Researcher: The target is small ribosomal subunit protein bS6 from a Latescibacteria bacterium: MQRIYEMVVVLDPQLEDEGREAAIGRIKDLLSARGGEVLSVEHWGVRRLAYEIRKRRQGYYILFFFRADGSTIPEFERNLNMDDAVLRHLIIVSEENPTAQEAA

The starting nanobody, numbered sequentially, is: EVQLVESGGGLVQPGGSLRLSCAASGFTSKLYVDAWFRQAPGKEREGVSGIMARVGAIYYADSVKGRFTISSDNAKNTVYLQMNSLRPEDTAVYYCARGGPRAALNFGNPKNYYWGKGTLVTVSS

The predicted pose of the binder on its target:
């Protein structure tokens, strides 16, 4: 059963534009390979970190909305954990209702 | 029912310190922003500090950098504001606020926050 998810991804702030786009592309590819789809990508930009992560004091924050079957999320998260560009991520089931417009 | 309860306000001399606490209850989302705002008499409510602890984002207004520290204790569902080197200009009602993840786009934007009732901080001789 597919659901809408929100995900915050924290990328290495030292990546250049090409590196960030490559990381976004890998995320899109991981989701689409399992029948999912990125619905939106919102760049929040560089933010200060409350604690150092992998010796970084800042991170580049992106908010994703995506659709996926919940069974695919654990493998997706494992791939994010192995990606050197990704300092941190957090996935939740979206409380927004972007599909309400389609269902109504 | 969602609730934010501030505590720790009071009267303090210039140069002194206070620690504000905000206990949250009834919220179900696991991705949220905690923030402190303040409102001095006759002024608009302004953002002071914010944190999205689960993903590590933190914010301070320029006027408080180096003097105030925001922190959170997720086990107690409580956010804190340690205020040091207080000045008369810091006198205000301080509000705890909790918002969804989009609040991290601009921590100081009061839109999309749920608000506490406020706690008064007075910095005076």
């Amino acid at each position: 059963m597919q659901r809408i998810y929100e995900m915050v991804v924290v990328l290495d702030p030292q990546l250049e534009d090409e590196g960030r786009e490559a990381a976004i592309g890998r995320i899109k590819d991981l989701l689409s390979a399992r029948g999912g789809e990125v619905l939106s990508v919102e760049h929040w930009g560089v933010r200060r970190l409350a604690y150092e992560i992998r010796k970084r004091r800042q991170g580049y924050y992106i908010l994703f909305f995506f659709r996926a079957d919940g069974s695919t999320i654990p493998e997706f998260e494992r791939n994010l954990n192995m990606d050197d560009a990704v300092l941190r991520h957090l996935i939740i089931v979206s409380e927004e209702n972007p599909t309400a417009q389609e269902a109504a | 029912e969602v609730q934010l309860v501030e505590s720790g306000g009071g009267l303090v001399q210039p140069g002194g310190s206070l620690r504000l606490s905000c206990a949250a209850s009834g919220f179900t989302s696991k991705l949220y922003v905690d923030a402190w705002f303040r409102q001095a008499p006759g002024k608009e409510r302004e953002g002071v500090s914010g944190i999205m602890a689960r993903v590590g984002a933190i914010y301070y207004a320029d006027s408080v950098k180096g003097r105030f520290t925001i922190s959170s204790d997720n086990a107690k569902n409580t956010v804190y504001l340690q205020m040091n080197s207080l000045r008369p200009e810091d006198t205000a009602v301080y509000y705890c606020a909790r918002g969804g993840p989009r609040a991290a786009l601009n921590f100081g934007n009061p839109k999309n926050y749920y608000w506490g009732k406020g706690t008064l901080v007075t910095v005076s001789s």

Modeller: Every structure and effect here comes from prediction, and real binding may differ.

Researcher: The first step makes S29→L and L31→P in the binder's CDR1. What happens?

Modeller: The modelled interface deteriorates sharply, leaving no reliable pose. S29 only grazed target I92, but L31 lay against the target's hydrophobic strand residues V8, L90 and I92. Proline may disrupt that packing, though the changes aren't separated.

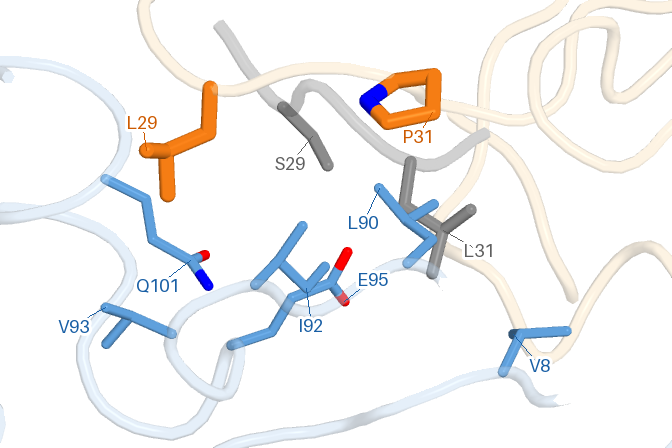
S29→L and L31→P near target V8, L90 and I92, with old side chains gray, new ones orange and target residues blue. Here and below, any dashes link polar atoms that lie close in one sampled model; only those that persist from model to model count as bonds in the text.

Researcher: What about I58→T in CDR2?

Modeller: It is predicted to be harmless, without gain, so I58 stays. Threonine keeps the backbone hydrogen bond with target R48 and the packing on A50. It trades packing on R48 for a hydrogen bond to that residue's backbone, perhaps an even exchange.

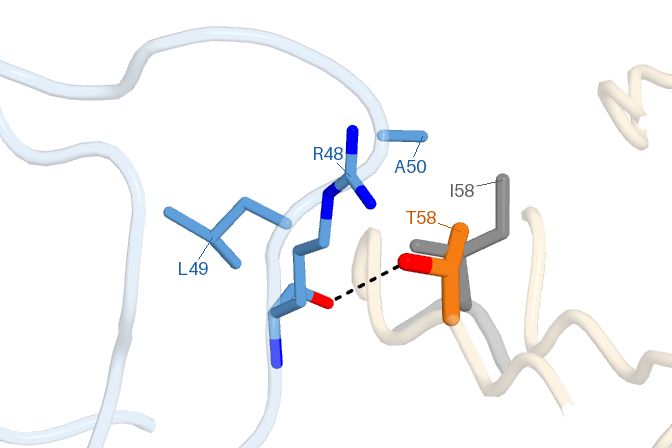
I58→T beside target R48, L49 and A50.

Researcher: And S29→R, L31→F and V55→Y together?

Modeller: They are expected to reduce affinity greatly, and no dependable pose emerges. Binder L31 and V55 both rested on target V8 and L90, so aromatic rings might crowd that patch.

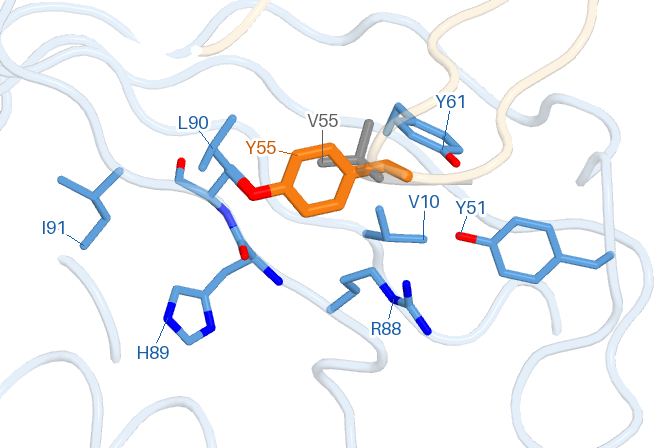
V55→Y with target V10, Y61, R88 and L90.

Researcher: How do L31→M, A57→K and L105→V fare?

Modeller: They are predicted to weaken binding severely. The original residues touched the target's V8 patch, Y61 and W44, respectively. With the binder's placement now uncertain, I can't single out a cause.

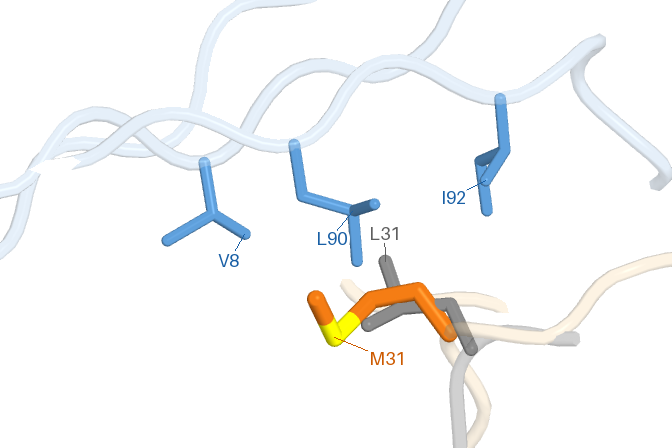
L31→M near target V8, L90 and I92.

Researcher: Next come V55→E and A57→I, both in CDR2.

Modeller: The modelled interface deteriorates badly, again without a trustworthy pose. Both original residues packed against target Y61 and hydrogen-bonded to it through their backbones. Glutamate brings charge to a hydrophobic patch, which may be costly, but isoleucine could contribute too.

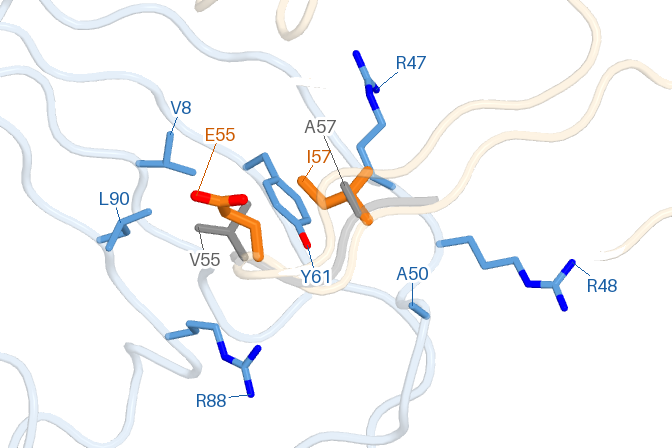
V55→E and A57→I laid onto the earlier pose, near target V8, Y61 and L90.

Researcher: What do I58→V and, in CDR3, P101→Y do?

Modeller: They are expected to enhance affinity greatly, and this becomes the current lead. Valine preserves isoleucine's contacts. Proline hardly reached the target, whereas tyrosine lies against its E6, W44, L63 and F65 and hydrogen-bonds to E6. Covering that largely hydrophobic surface plausibly explains the gain, although neither change appears alone. It comes despite binder R102 losing its salt bridge to target E42.

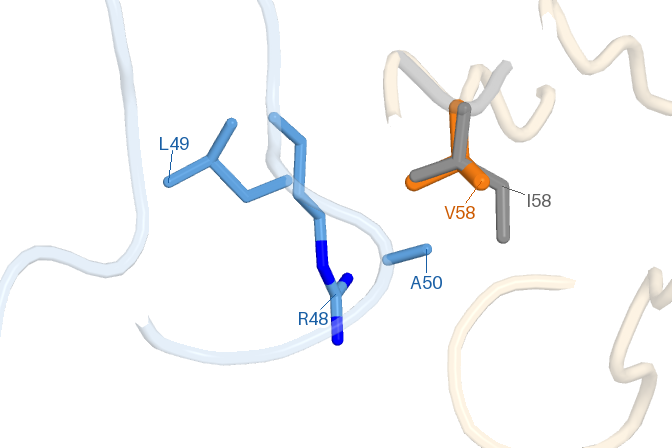
I58→V beside target R48, L49 and A50.

Researcher: From that lead, what about A53→W and V55→E in CDR2?

Modeller: The pair is predicted to be very harmful. A53 skimmed target R88, while tryptophan finds no stable contact. Glutamate still meets target V8 and L90 but stops packing on Y61. The pose shifts, and binder L105 loses its backbone hydrogen bond to target R47. Once more, charge at 55 may be a poor match.

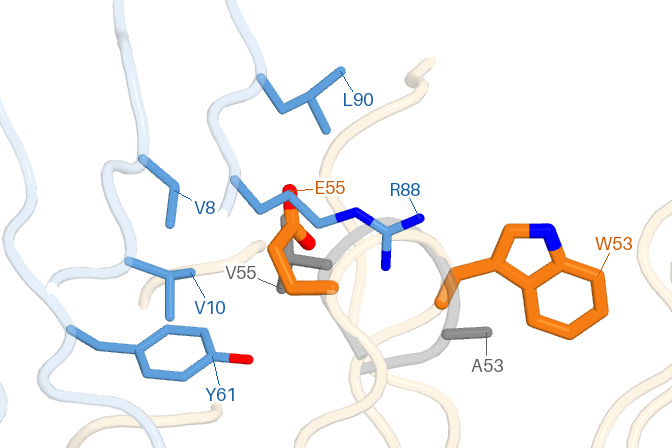
A53→W and V55→E near target V8, Y61, R88 and L90.

Researcher: And G56→A alone?

Modeller: The modelled interface improves, making this the current lead. Alanine retains glycine's backbone hydrogen bond with target A50 and adds packing on Y51. Its methyl group probably fills a small space against that target loop, and may also steady CDR2.

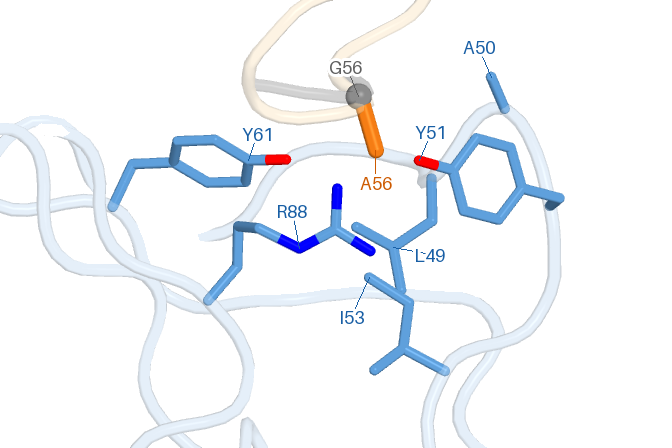
G56→A among target A50, Y51, Y61 and R88.

Researcher: The next step combines Y101→F, L105→V and Y113→F in CDR3.

Modeller: That is predicted to weaken binding substantially, which the contacts don't explain. Position 101 still touches target W44 and L63, 105 still touches W44, and 113 has no lasting contact either way. The lost hydroxyls or shorter side chain might matter, but Y101's earlier bond to target E6 is not a steady feature of the current lead.

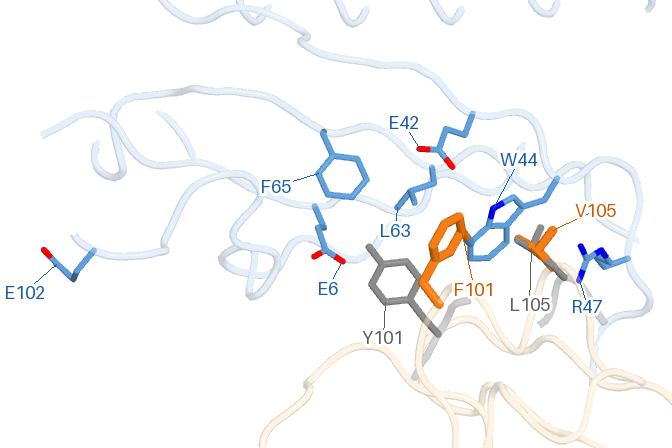
Y101→F and L105→V near target E6, W44, R47 and L63.

Researcher: How about Y101→L with N112→Y?

Modeller: Expect a large reduction in affinity. Leucine leaves target W44 and L63 for E6, V8 and I92, while 112 forms no steady contact. The pose moves, breaking backbone hydrogen bonds from binder V58 to target R48 and binder A104 to target R47. Tyrosine at 101 may help hold the binder in register.

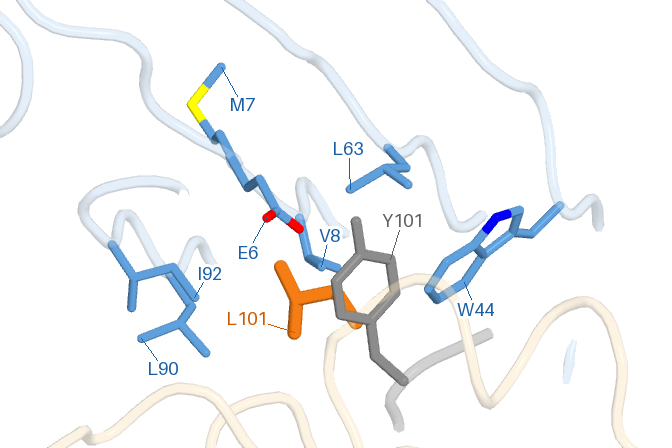
Y101→L with target E6, V8, W44, L63 and I92.

Researcher: What does S29→F do by itself?

Modeller: It is predicted to be neutral, and isn't kept at this step. Neither residue holds a contact with the target, so the ring seems to have little to offer.

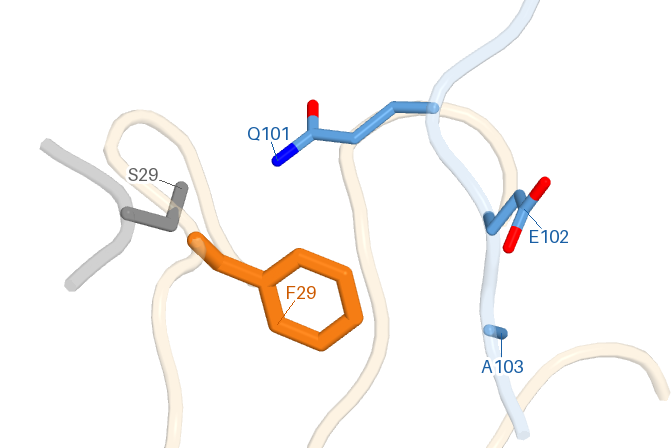
S29→F with target Q101, E102 and A103.

Researcher: And M52→I in CDR2?

Modeller: This lone change is predicted to be very harmful. Methionine rested against target W44, which isoleucine scarcely reaches. A long, flexible side chain probably fits against that ring better than a shorter, branched one.

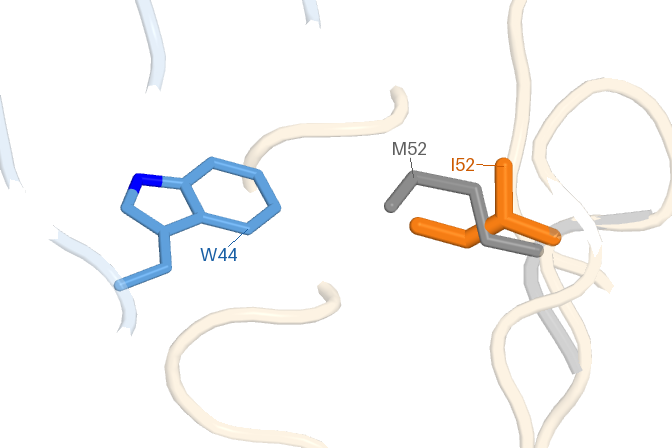
M52→I beside target W44.

Researcher: What comes of S29→F, A57→L and G108→P together?

Modeller: They are predicted to strengthen binding, and all enter the current lead. Leucine keeps alanine's contacts with target Y61 and extends to W44 and R47, although binder A104 loses its hold on those residues. The added packing is a plausible cause, as S29→F was neutral alone. P108 has no steady target contact but might help by stiffening CDR3.

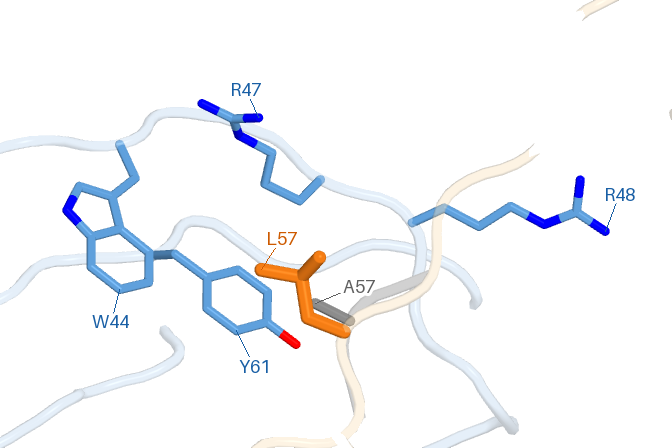
A57→L among target W44, R47, R48 and Y61.

Researcher: Then K30→P in CDR1 with F107→I in CDR3?

Modeller: The modelled interface is about as good as before, so the lead stands. Proline touches target I92 as lysine did, and 107 makes no lasting contact. Binder A104 regains target W44 and R47 while Y101 slips off W44, so gains and losses may cancel.

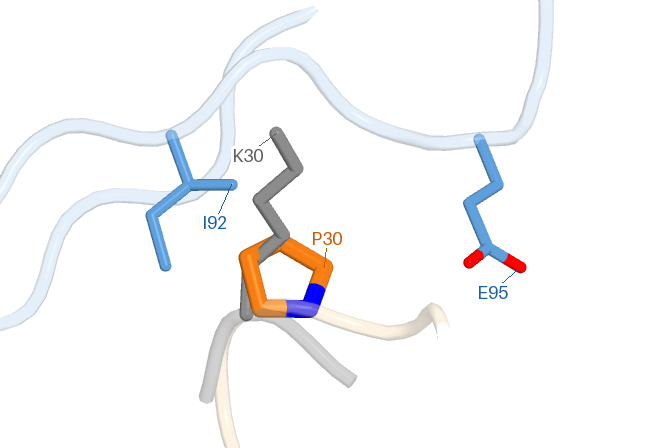
K30→P near target I92 and E95.

Researcher: What about F29→H, R54→L and V58→L?

Modeller: They are expected to reduce affinity markedly, for no reason evident in the contacts. Histidine only brushes target I92 and E95. Position 54 still meets target L90, and 58 keeps its backbone bond and its packing along R48, L49 and A50. Arginine's charge or valine's shape could matter.

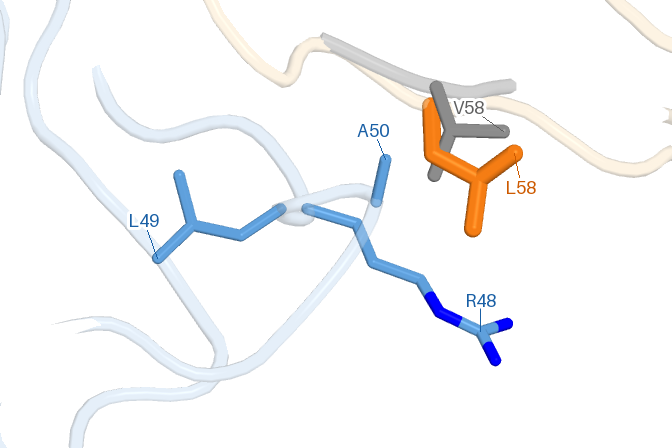
V58→L beside target R48, L49 and A50.

Researcher: And F29→Y, I51→T and L105→F?

Modeller: The modelled interface deteriorates. Tyrosine grazes target N97 and P98, threonine loses isoleucine's faint touch on target A50, and phenylalanine meets target W44 as leucine did. These small differences leave the cause unclear.

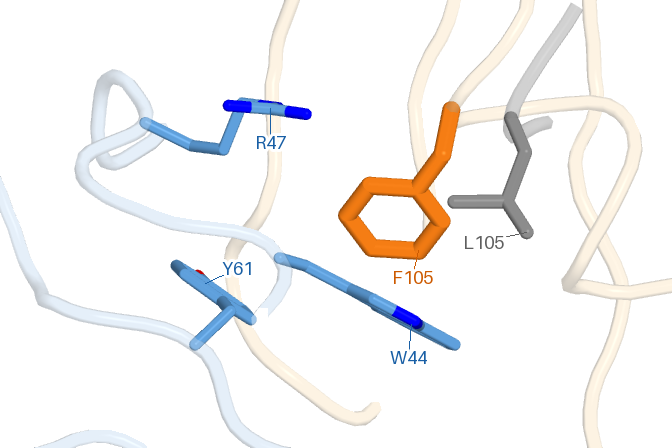
L105→F near target W44, R47 and Y61.

Researcher: Which design is best overall?

Modeller: The one carrying S29→F, G56→A, A57→L, I58→V, P101→Y and G108→P. Its modelled interface is confident and greatly improved over the start: EVQLVESGGGLVQPGGSLRLSCAASGFTFKLYVDAWFRQAPGKEREGVSGIMARVALVYYADSVKGRFTISSDNAKNTVYLQMNSLRPEDTAVYYCARGGYRAALNFPNPKNYYWGKGTLVTVSS

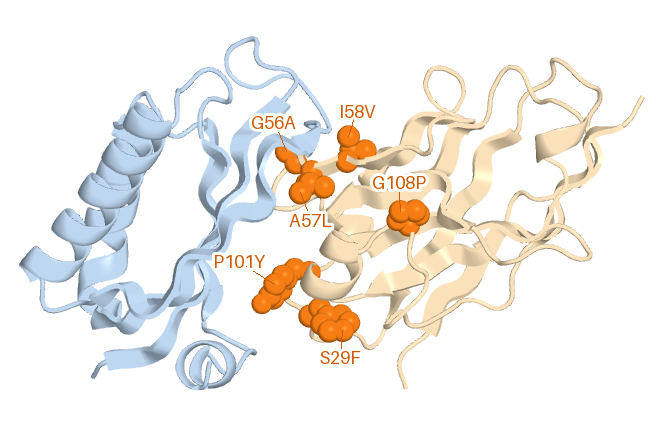
The final complex, with target pale blue, binder pale orange and changed side chains as orange spheres.

Researcher: What does this target want from a binder?

Modeller: The predictions favor hydrophobic cover on its strands and backbone pairing along R48 to A50. Around target W44, they favor flexible methionine at binder 52, leucines at 57 and 105, and tyrosine at 101, which also reaches target L63.

In CDR2, they favor valine at 55 against target V8, Y61 and L90, and alanine at 56 against Y51. Binder 56 and 58 supply the backbone pairing, with valine, isoleucine or threonine tolerated at 58. Binder L31 also covers target V8, and R54 covers L90, while position 29 seems to need little.

The clearest thing to avoid is isoleucine at 52. Glutamate or tyrosine at 55, replacing L31 or Y101, and valine at 105 also look unfavorable in the predictions, though each appears only alongside other changes.